# Reading a nanobody interface on UPF0434 protein PYK22_02866

The starting design is a 119-residue nanobody set against the bacterial UPF0434 protein PYK22_02866, with CDR1, CDR2 and framework residues along the target's first helix and CDR3 against its loops. All structures and binding effects here are computed predictions, and none comes from an experiment.

Target: MAISKELLEILVCPLCKTKVELKPDGSGLKCAQCKRVYPIRDDIPVMLIDEAQIEDDQPQVSSGTAS

Starting design: QVKLEESGGGLVQAGRSLRLSCAASEHLSENSVDGWFRQAPGKERESVAVINYGGDRTSYADSVKGRFTISRDNAKKTLYLQMNSLKPEDTAVYYCAALDLGSRLPRSWGQGTQVTVSS

The two are predicted to dock like this:
Amino acid sequence: MAISKELLEILVCPLCKTKVELKPDGSGLKCAQCKRVYPIRDDIPVMLIDEAQIEDDQPQVSSGTAS
Amino acid sequence: QVKLEESGGGLVQAGRSLRLSCAASEHLSENSVDGWFRQAPGKERESVAVINYGGDRTSYADSVKGRFTISRDNAKKTLYLQMNSLKPEDTAVYYCAALDLGSRLPRSWGQGTQVTVSS
């Protein structure tokens, strides 16, 4: 089941406790404060700090591209 | 896997109220986001209301805003849905669901409780 509008409205960054936004491409949930992007796997948001990657504002591979 | 059991459904007249309960077999995770869904015959299951573990964040479908209230009592391992000003279009099987945001497991669902609203 896809992430409902109601679920999105209550999700918060576990670190900052601020609302997260669904990225435009649907790839994750981004906290604007700490820049962490939380993964969505099989339509399930994984709201764990250890699973998030920090996405800085620069166009470079800082979000943990494959090695 | 947590087991969920709904209760409180029944046949009521339009304009009246019902309160649904959902008992969990074990304490839900602090990372849990839980809610109520409903499914009318021939329709897809739809989200009705969602609540976080702390109970301080809630969200409702537009069709029920102002009439339904979700709540929880973590000591009793129970979720509630207070349904006021019921309408015939609220007729459906109501399901409670639990989702642990810290896991990759799918939602846990109850078996459902029938709510029928007559005019």

Numbering runs sequentially along each chain and follows no antibody scheme. The binder's Val33 and Val50 lie against the target's Leu7 and Ile10, while its Ser47, Arg57, Ser59 and Asp62 make polar contacts along that helix. Binder Leu101 rests on target Leu11, Pro45 and Met47. Each new design is compared with the parent sequence, meaning the best so far, and all substitutions are in the binder.

## Threonine 58 to isoleucine, glycine 102 to histidine

What happens when both positions take larger side chains? The pair is predicted to strengthen binding and becomes the parent sequence. In CDR3, Gly102 only grazes the target's Leu48, whereas histidine rests against it and hydrogen-bonds to the Met47 backbone. Position 58 in CDR2 stays marginal to target Ile10, so histidine is the likelier contributor, though it is not tested alone.

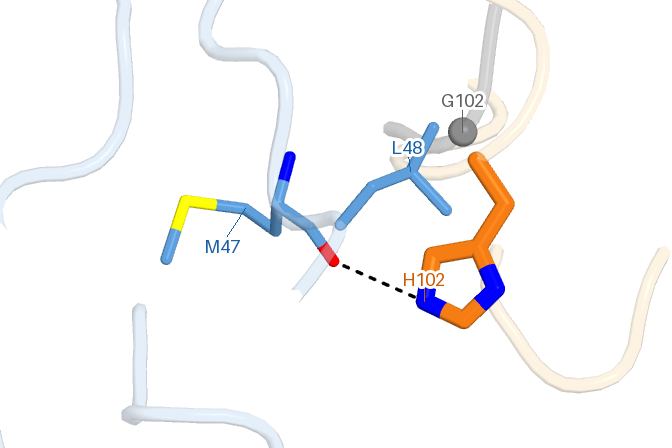
Glycine 102 to histidine beside target Met47 and Leu48, with the old side chain gray, the new one orange and target residues blue. Dashes in these pictures mark polar contacts in a single prediction; a bond that most other predictions lack is treated as absent in the text.

## Leucine 105 to serine

Does a residue at the edge of the interface matter? Serine comes out behind in the prediction. Both side chains merely brush the target's Ile44, so contacts do not explain the loss.

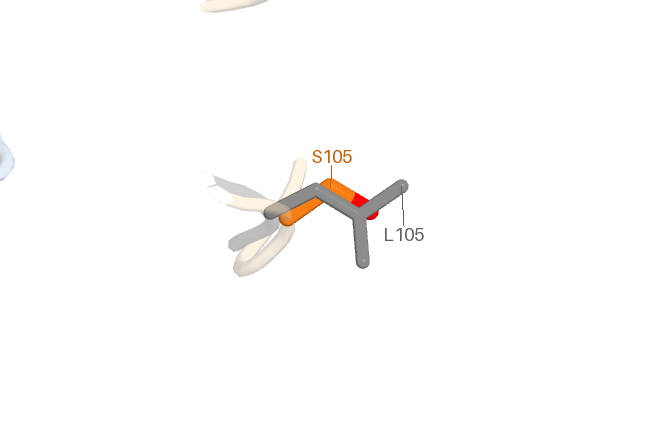
Leucine 105 to serine, with no target residue close enough to draw.

## Isoleucine 58 to methionine, serine 59 to asparagine, proline 106 to asparagine

How do these CDR2 and CDR3 substitutions fare together? They are predicted to weaken binding greatly. In the parent sequence, Ser59 touches target Glu6 and hydrogen-bonds to Glu9, while the other two are peripheral. The new design has no reliable placement, so its contacts cannot be read.

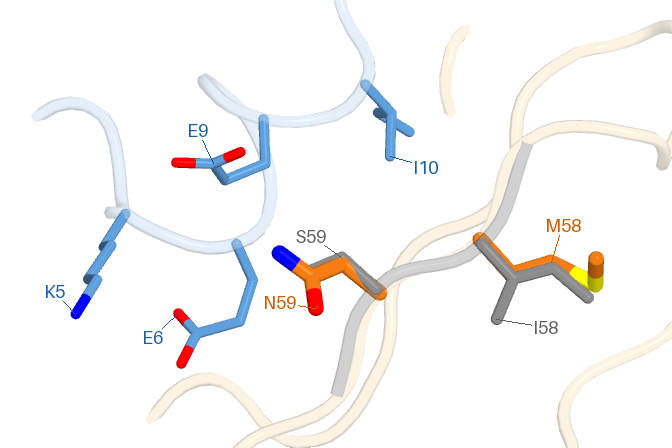
Serine 59 to asparagine and isoleucine 58 to methionine, near target Lys5, Glu6, Glu9 and Ile10.

## Aspartate 34 to asparagine, arginine 104 to tyrosine, arginine 107 to tryptophan

What follows from removing three charges? This design comes out ahead in the prediction and is the new parent sequence. Arg104 forms a salt bridge with target Glu51 but sits near the like-charged Arg41. Tyrosine lies against Arg41, keeps the Val46 contact and hydrogen-bonds to Glu51, plausibly relieving repulsion. Position 34 makes no steady contact and 107 remains peripheral, but the credit cannot be divided.

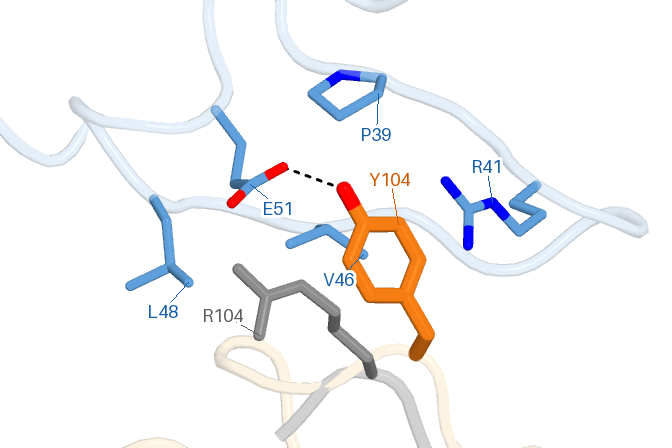
Arginine 104 to tyrosine among target Pro39, Arg41, Val46, Leu48 and Glu51.

## Histidine 102 to glycine, serine 103 to tyrosine

Can the ring move one position along CDR3? The design falls far behind in the prediction. Glycine gives up the hydrogen bond to target Met47 and most contact with Leu48. Tyr103 finds no steady partner, where serine at least skims the target's Ile44 to Val46.

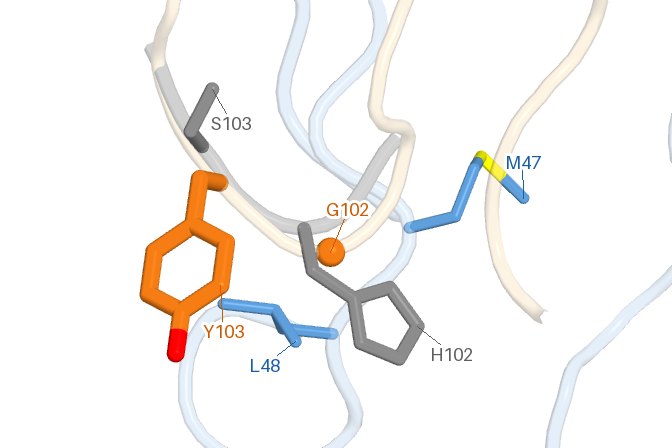
Histidine 102 to glycine and serine 103 to tyrosine, with target Met47 and Leu48.

## Glycine 54 to glutamate, serine 103 to tyrosine, leucine 105 to serine

What if Tyr103 arrives with His102 in place? This combination is predicted to weaken binding. Position 54 stays clear of the target, and 103 and 105 remain marginal. Binder Tyr104 trades packing against target Glu51 for Pro39, though Ser105, already unfavorable alone, may account for the loss.

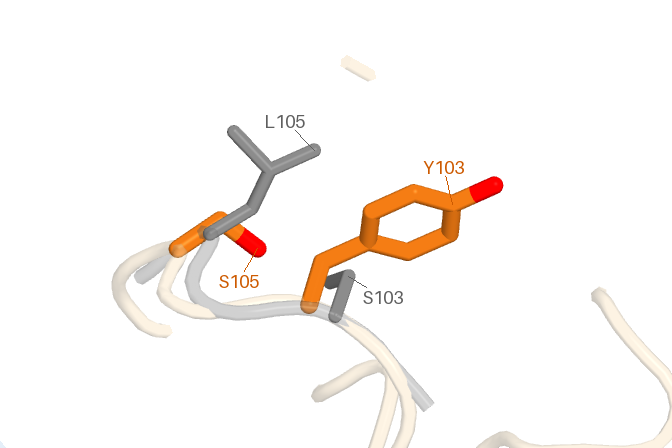
Serine 103 to tyrosine and leucine 105 to serine, with no target residue near enough to show.

## Serine 59 to arginine, leucine 101 to methionine, leucine 105 to tryptophan

Is there room for these longer side chains? The design comes out far behind in the prediction, and its position on the target is uncertain. Ser59 ordinarily meets target Glu6 and Glu9, and Leu101 meets Leu11 and Met47, so two contact regions change at once and the cause stays open.

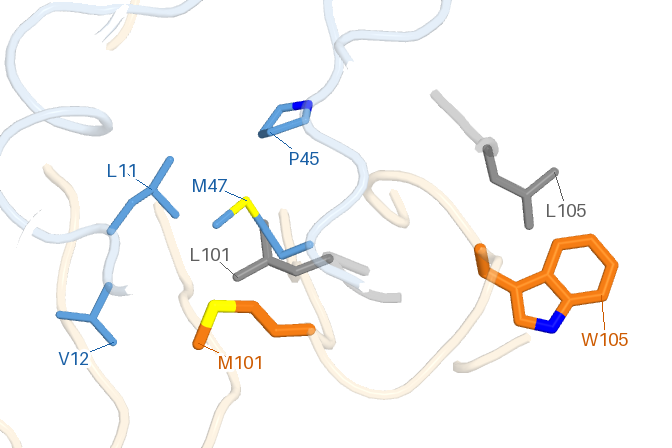
Leucine 101 to methionine and leucine 105 to tryptophan, near target Leu11, Val12, Pro45 and Met47.

## Glycine 54 to glutamate, histidine 102 to glycine, leucine 105 to serine

How does Gly102 fare in different company? Predicted binding weakens. Histidine's hold on target Met47 and Leu48 disappears, Glu54 finds no partner, and Ser105 stays at the fringe. This fits a useful role for histidine, although Ser105 clouds the comparison.

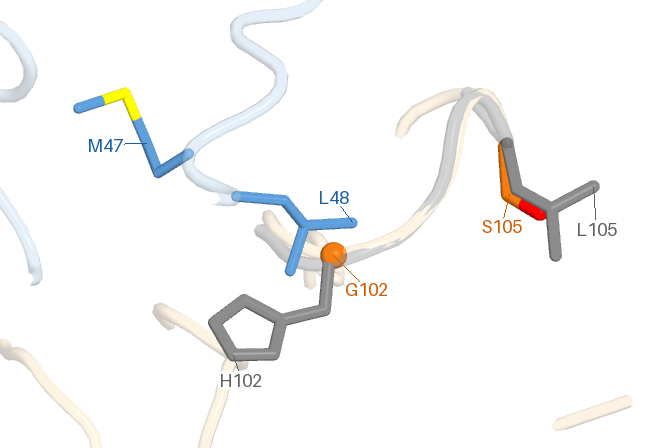
Histidine 102 to glycine and leucine 105 to serine, with target Met47 and Leu48.

## Valine 33 to tyrosine, asparagine 52 to proline, leucine 99 to arginine

What comes of changing all three CDRs? The substitutions are predicted to weaken binding sharply. Tyr33 extends valine's contact with target Ile10 to Leu7 and Leu11, while position 52 still only grazes Ile10. Arg99 keeps touching target Ile44 but replaces leucine's packing against Pro45 with a hydrogen bond to its backbone. A charge on this nonpolar patch may cost more than the added contacts return.

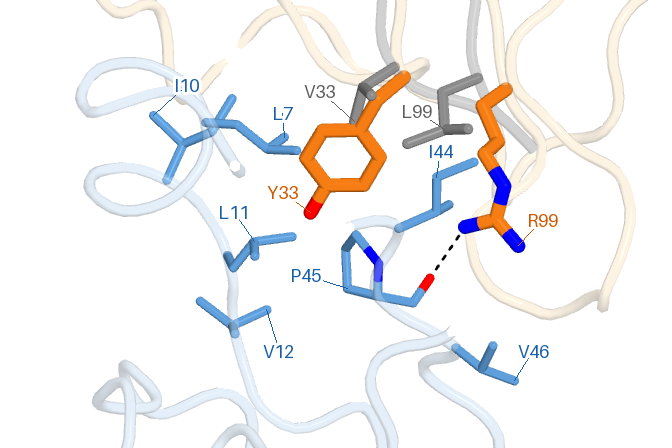
Valine 33 to tyrosine and leucine 99 to arginine, near target Leu7, Ile10, Leu11, Ile44 and Pro45.

## Serine 32 to tyrosine

Can a CDR1 residue with no steady target contact make a difference? Tyrosine is predicted to strengthen binding and joins the parent sequence. It makes no steady contact either, so the effect is presumably indirect. Binder Tyr104 now reaches target Pro39, while His102 no longer shows its hydrogen bond to Met47.

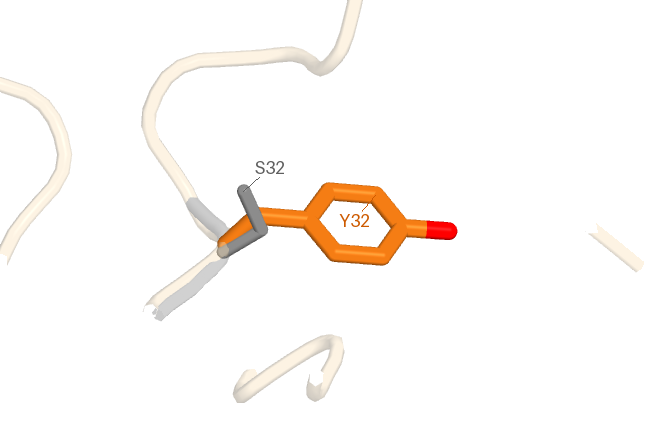
Serine 32 to tyrosine, with no target residue within drawing range.

## Leucine 99 to alanine

Is a methyl group enough here? Alanine lands far behind in the prediction. It keeps contact with target Ile44 but loses Pro45, and binder Leu101 shifts from target Leu11 toward Pro45. This single substitution suggests that leucine's nonpolar bulk fills the patch and steadies its neighbors.

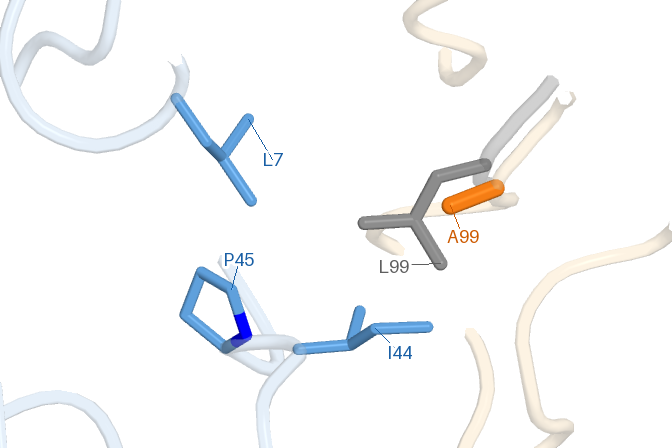
Leucine 99 to alanine beside target Leu7, Ile44 and Pro45.

## Serine 59 to lysine, leucine 99 to histidine, leucine 101 to serine

How do polar replacements fare? Together they are predicted to weaken binding greatly. Lys59 touches target Glu6 and Glu9, as serine does, without forming a salt bridge. His99 exchanges packing against Ile44 and Pro45 for a hydrogen bond to the Pro45 backbone, and Ser101 holds Met47 but loses Leu11. Lost hydrophobic contact is a likely cause.

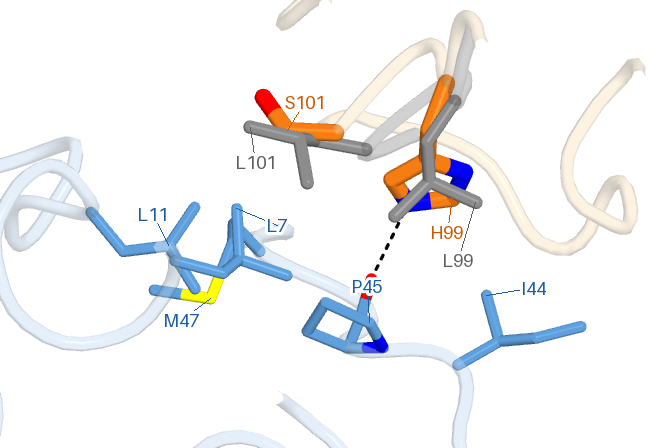
Leucine 101 to serine and leucine 99 to histidine, among target Leu7, Leu11, Ile44, Pro45 and Met47.

## Tyrosine 104 to proline

How much depends on this aromatic ring? The design comes out about level in the prediction, and the parent sequence stays. Proline retains only target Arg41, giving up Pro39, Val46 and Glu51, while binder Ser59 regains a hydrogen bond to Glu9. Tyrosine's many contacts appear dispensable, so its earlier benefit, if any, may lie in replacing arginine.

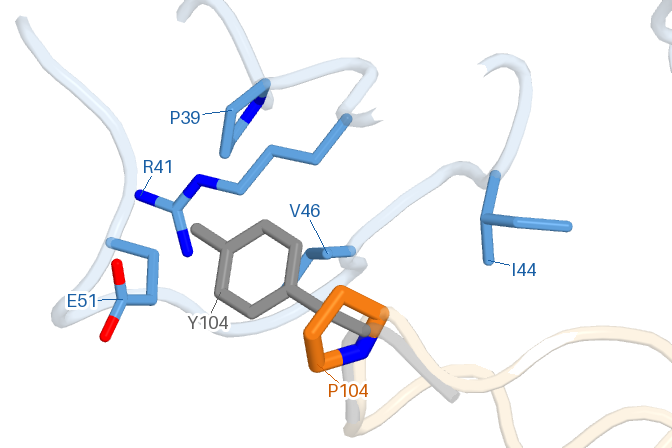
Tyrosine 104 to proline near target Pro39, Arg41, Ile44, Val46 and Glu51.

## Glycine 54 to leucine, histidine 102 to glycine, serine 103 to arginine

Can larger residues elsewhere stand in for histidine? The design drops far behind in the prediction. Gly102 largely lets go of target Leu48, and neither Leu54 nor Arg103 makes steady contact. Binder Tyr104 moves toward target Asp42 and Ile44 while Leu99 loses Ile44, suggesting a displaced CDR3.

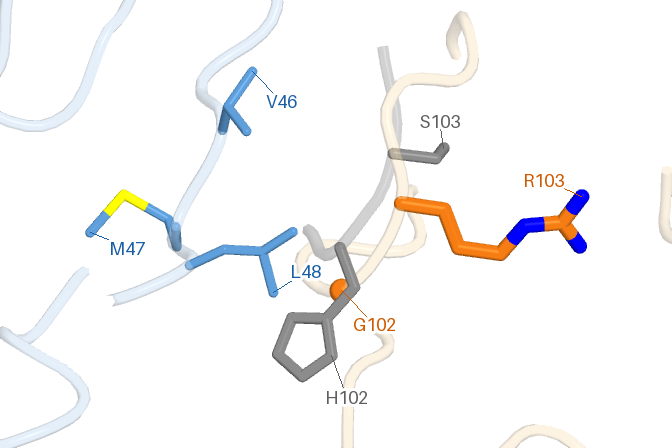
Histidine 102 to glycine and serine 103 to arginine, with target Val46, Met47 and Leu48.

## Tyrosine 32 to alanine, tyrosine 104 to arginine

What happens without these two tyrosines? Binding is predicted to weaken. Arg104 restores the salt bridge to target Glu51, along with the like-charge approach to Arg41, and loses tyrosine's packing. Ala32 makes no steady contact but removes a favorable tyrosine, so either substitution could be responsible.

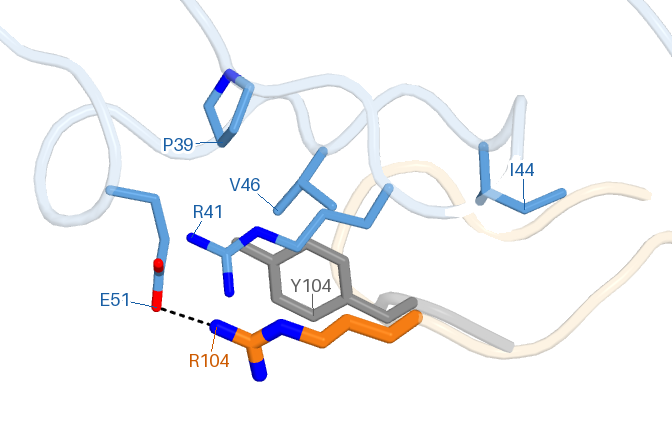
Tyrosine 104 to arginine near target Pro39, Arg41, Ile44, Val46 and Glu51.

## Isoleucine 58 to valine, serine 59 to threonine, leucine 101 to methionine

How do three conservative substitutions add up? They leave the design far behind in the prediction. Val58 remains peripheral, and Thr59 keeps serine's contacts while adding a hydrogen bond to the target's Glu6 backbone. Met101 holds target Met47 but loses Leu11, hinting that leucine's branched shape matters.

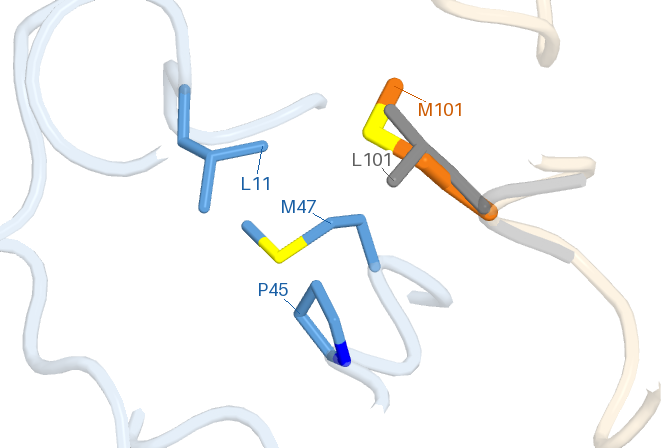
Leucine 101 to methionine beside target Leu11, Pro45 and Met47.

## Leucine 101 to glutamate, serine 103 to glycine

What does an acidic residue do beside a more flexible backbone? The pair is predicted to weaken binding severely. Glu101 preserves leucine's contacts, including the backbone hydrogen bond to target Met47, but puts a carboxylate against nonpolar Leu11 and Met47, which is probably costly. Gly103 stays marginal, and binder Tyr104 loses target Pro39, Arg41 and Val46.

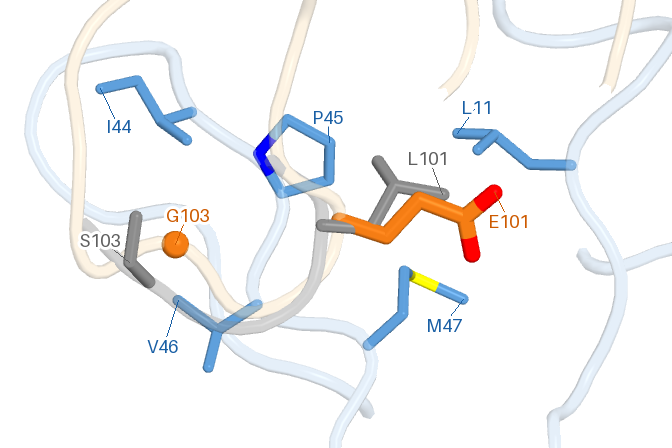
Leucine 101 to glutamate and serine 103 to glycine, near target Leu11, Ile44, Pro45, Val46 and Met47.

## What the predictions favor

The best design carries Tyr32, Asn34, Ile58, His102, Tyr104 and Trp107. It comes out far ahead of the start in the prediction, with a confidently modelled interface.

Final design: QVKLEESGGGLVQAGRSLRLSCAASEHLSENYVNGWFRQAPGKERESVAVINYGGDRISYADSVKGRFTISRDNAKKTLYLQMNSLKPEDTAVYYCAALDLHSYLPWSWGQGTQVTVSS

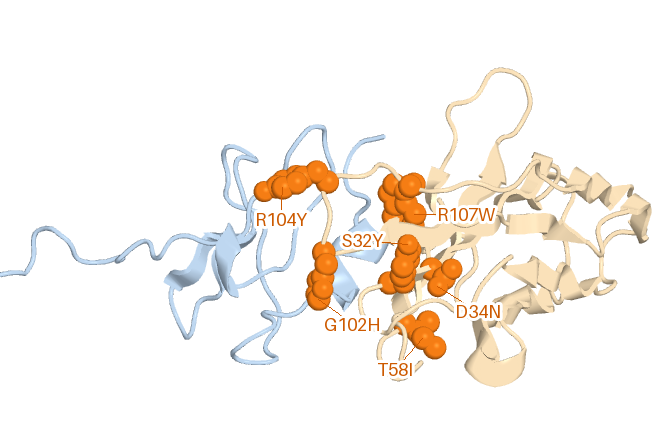
The final complex, with the target pale blue, the binder pale orange and side chains that differ from the start as orange spheres.

The predictions favor a hydrophobic CDR3 center, with binder Leu99 against target Ile44 and Pro45, and Leu101 spanning Leu11 and Met47 while bonding to the Met47 backbone. The evidence is direct for 99, whereas 101 changes only alongside other positions. They also favor histidine at 102 against target Leu48, and an uncharged residue at 104 beside Arg41, where tyrosine and proline do about equally well. Tyr32 and Leu105 are preferred for reasons the contacts do not reveal.

Along the helix, the favored design keeps Val33 and Val50 on target Ile10, Arg57 bonded to the backbone, Ser47 and Ser59 at Glu6, and Asp62 paired with Lys5. Framework Phe37, Arg45 and Trp109 cover target Met1. Most of these positions are never varied.

The predictions discourage small, polar or charged residues at 99 and 101, and glycine at 102. Designs with methionine at 101, or with either Ser59 or Ser103 replaced, also fall behind, though always with accompanying substitutions. Extra hydrogen bonds do not appear to make up for a poorer fit to this target's nonpolar surface.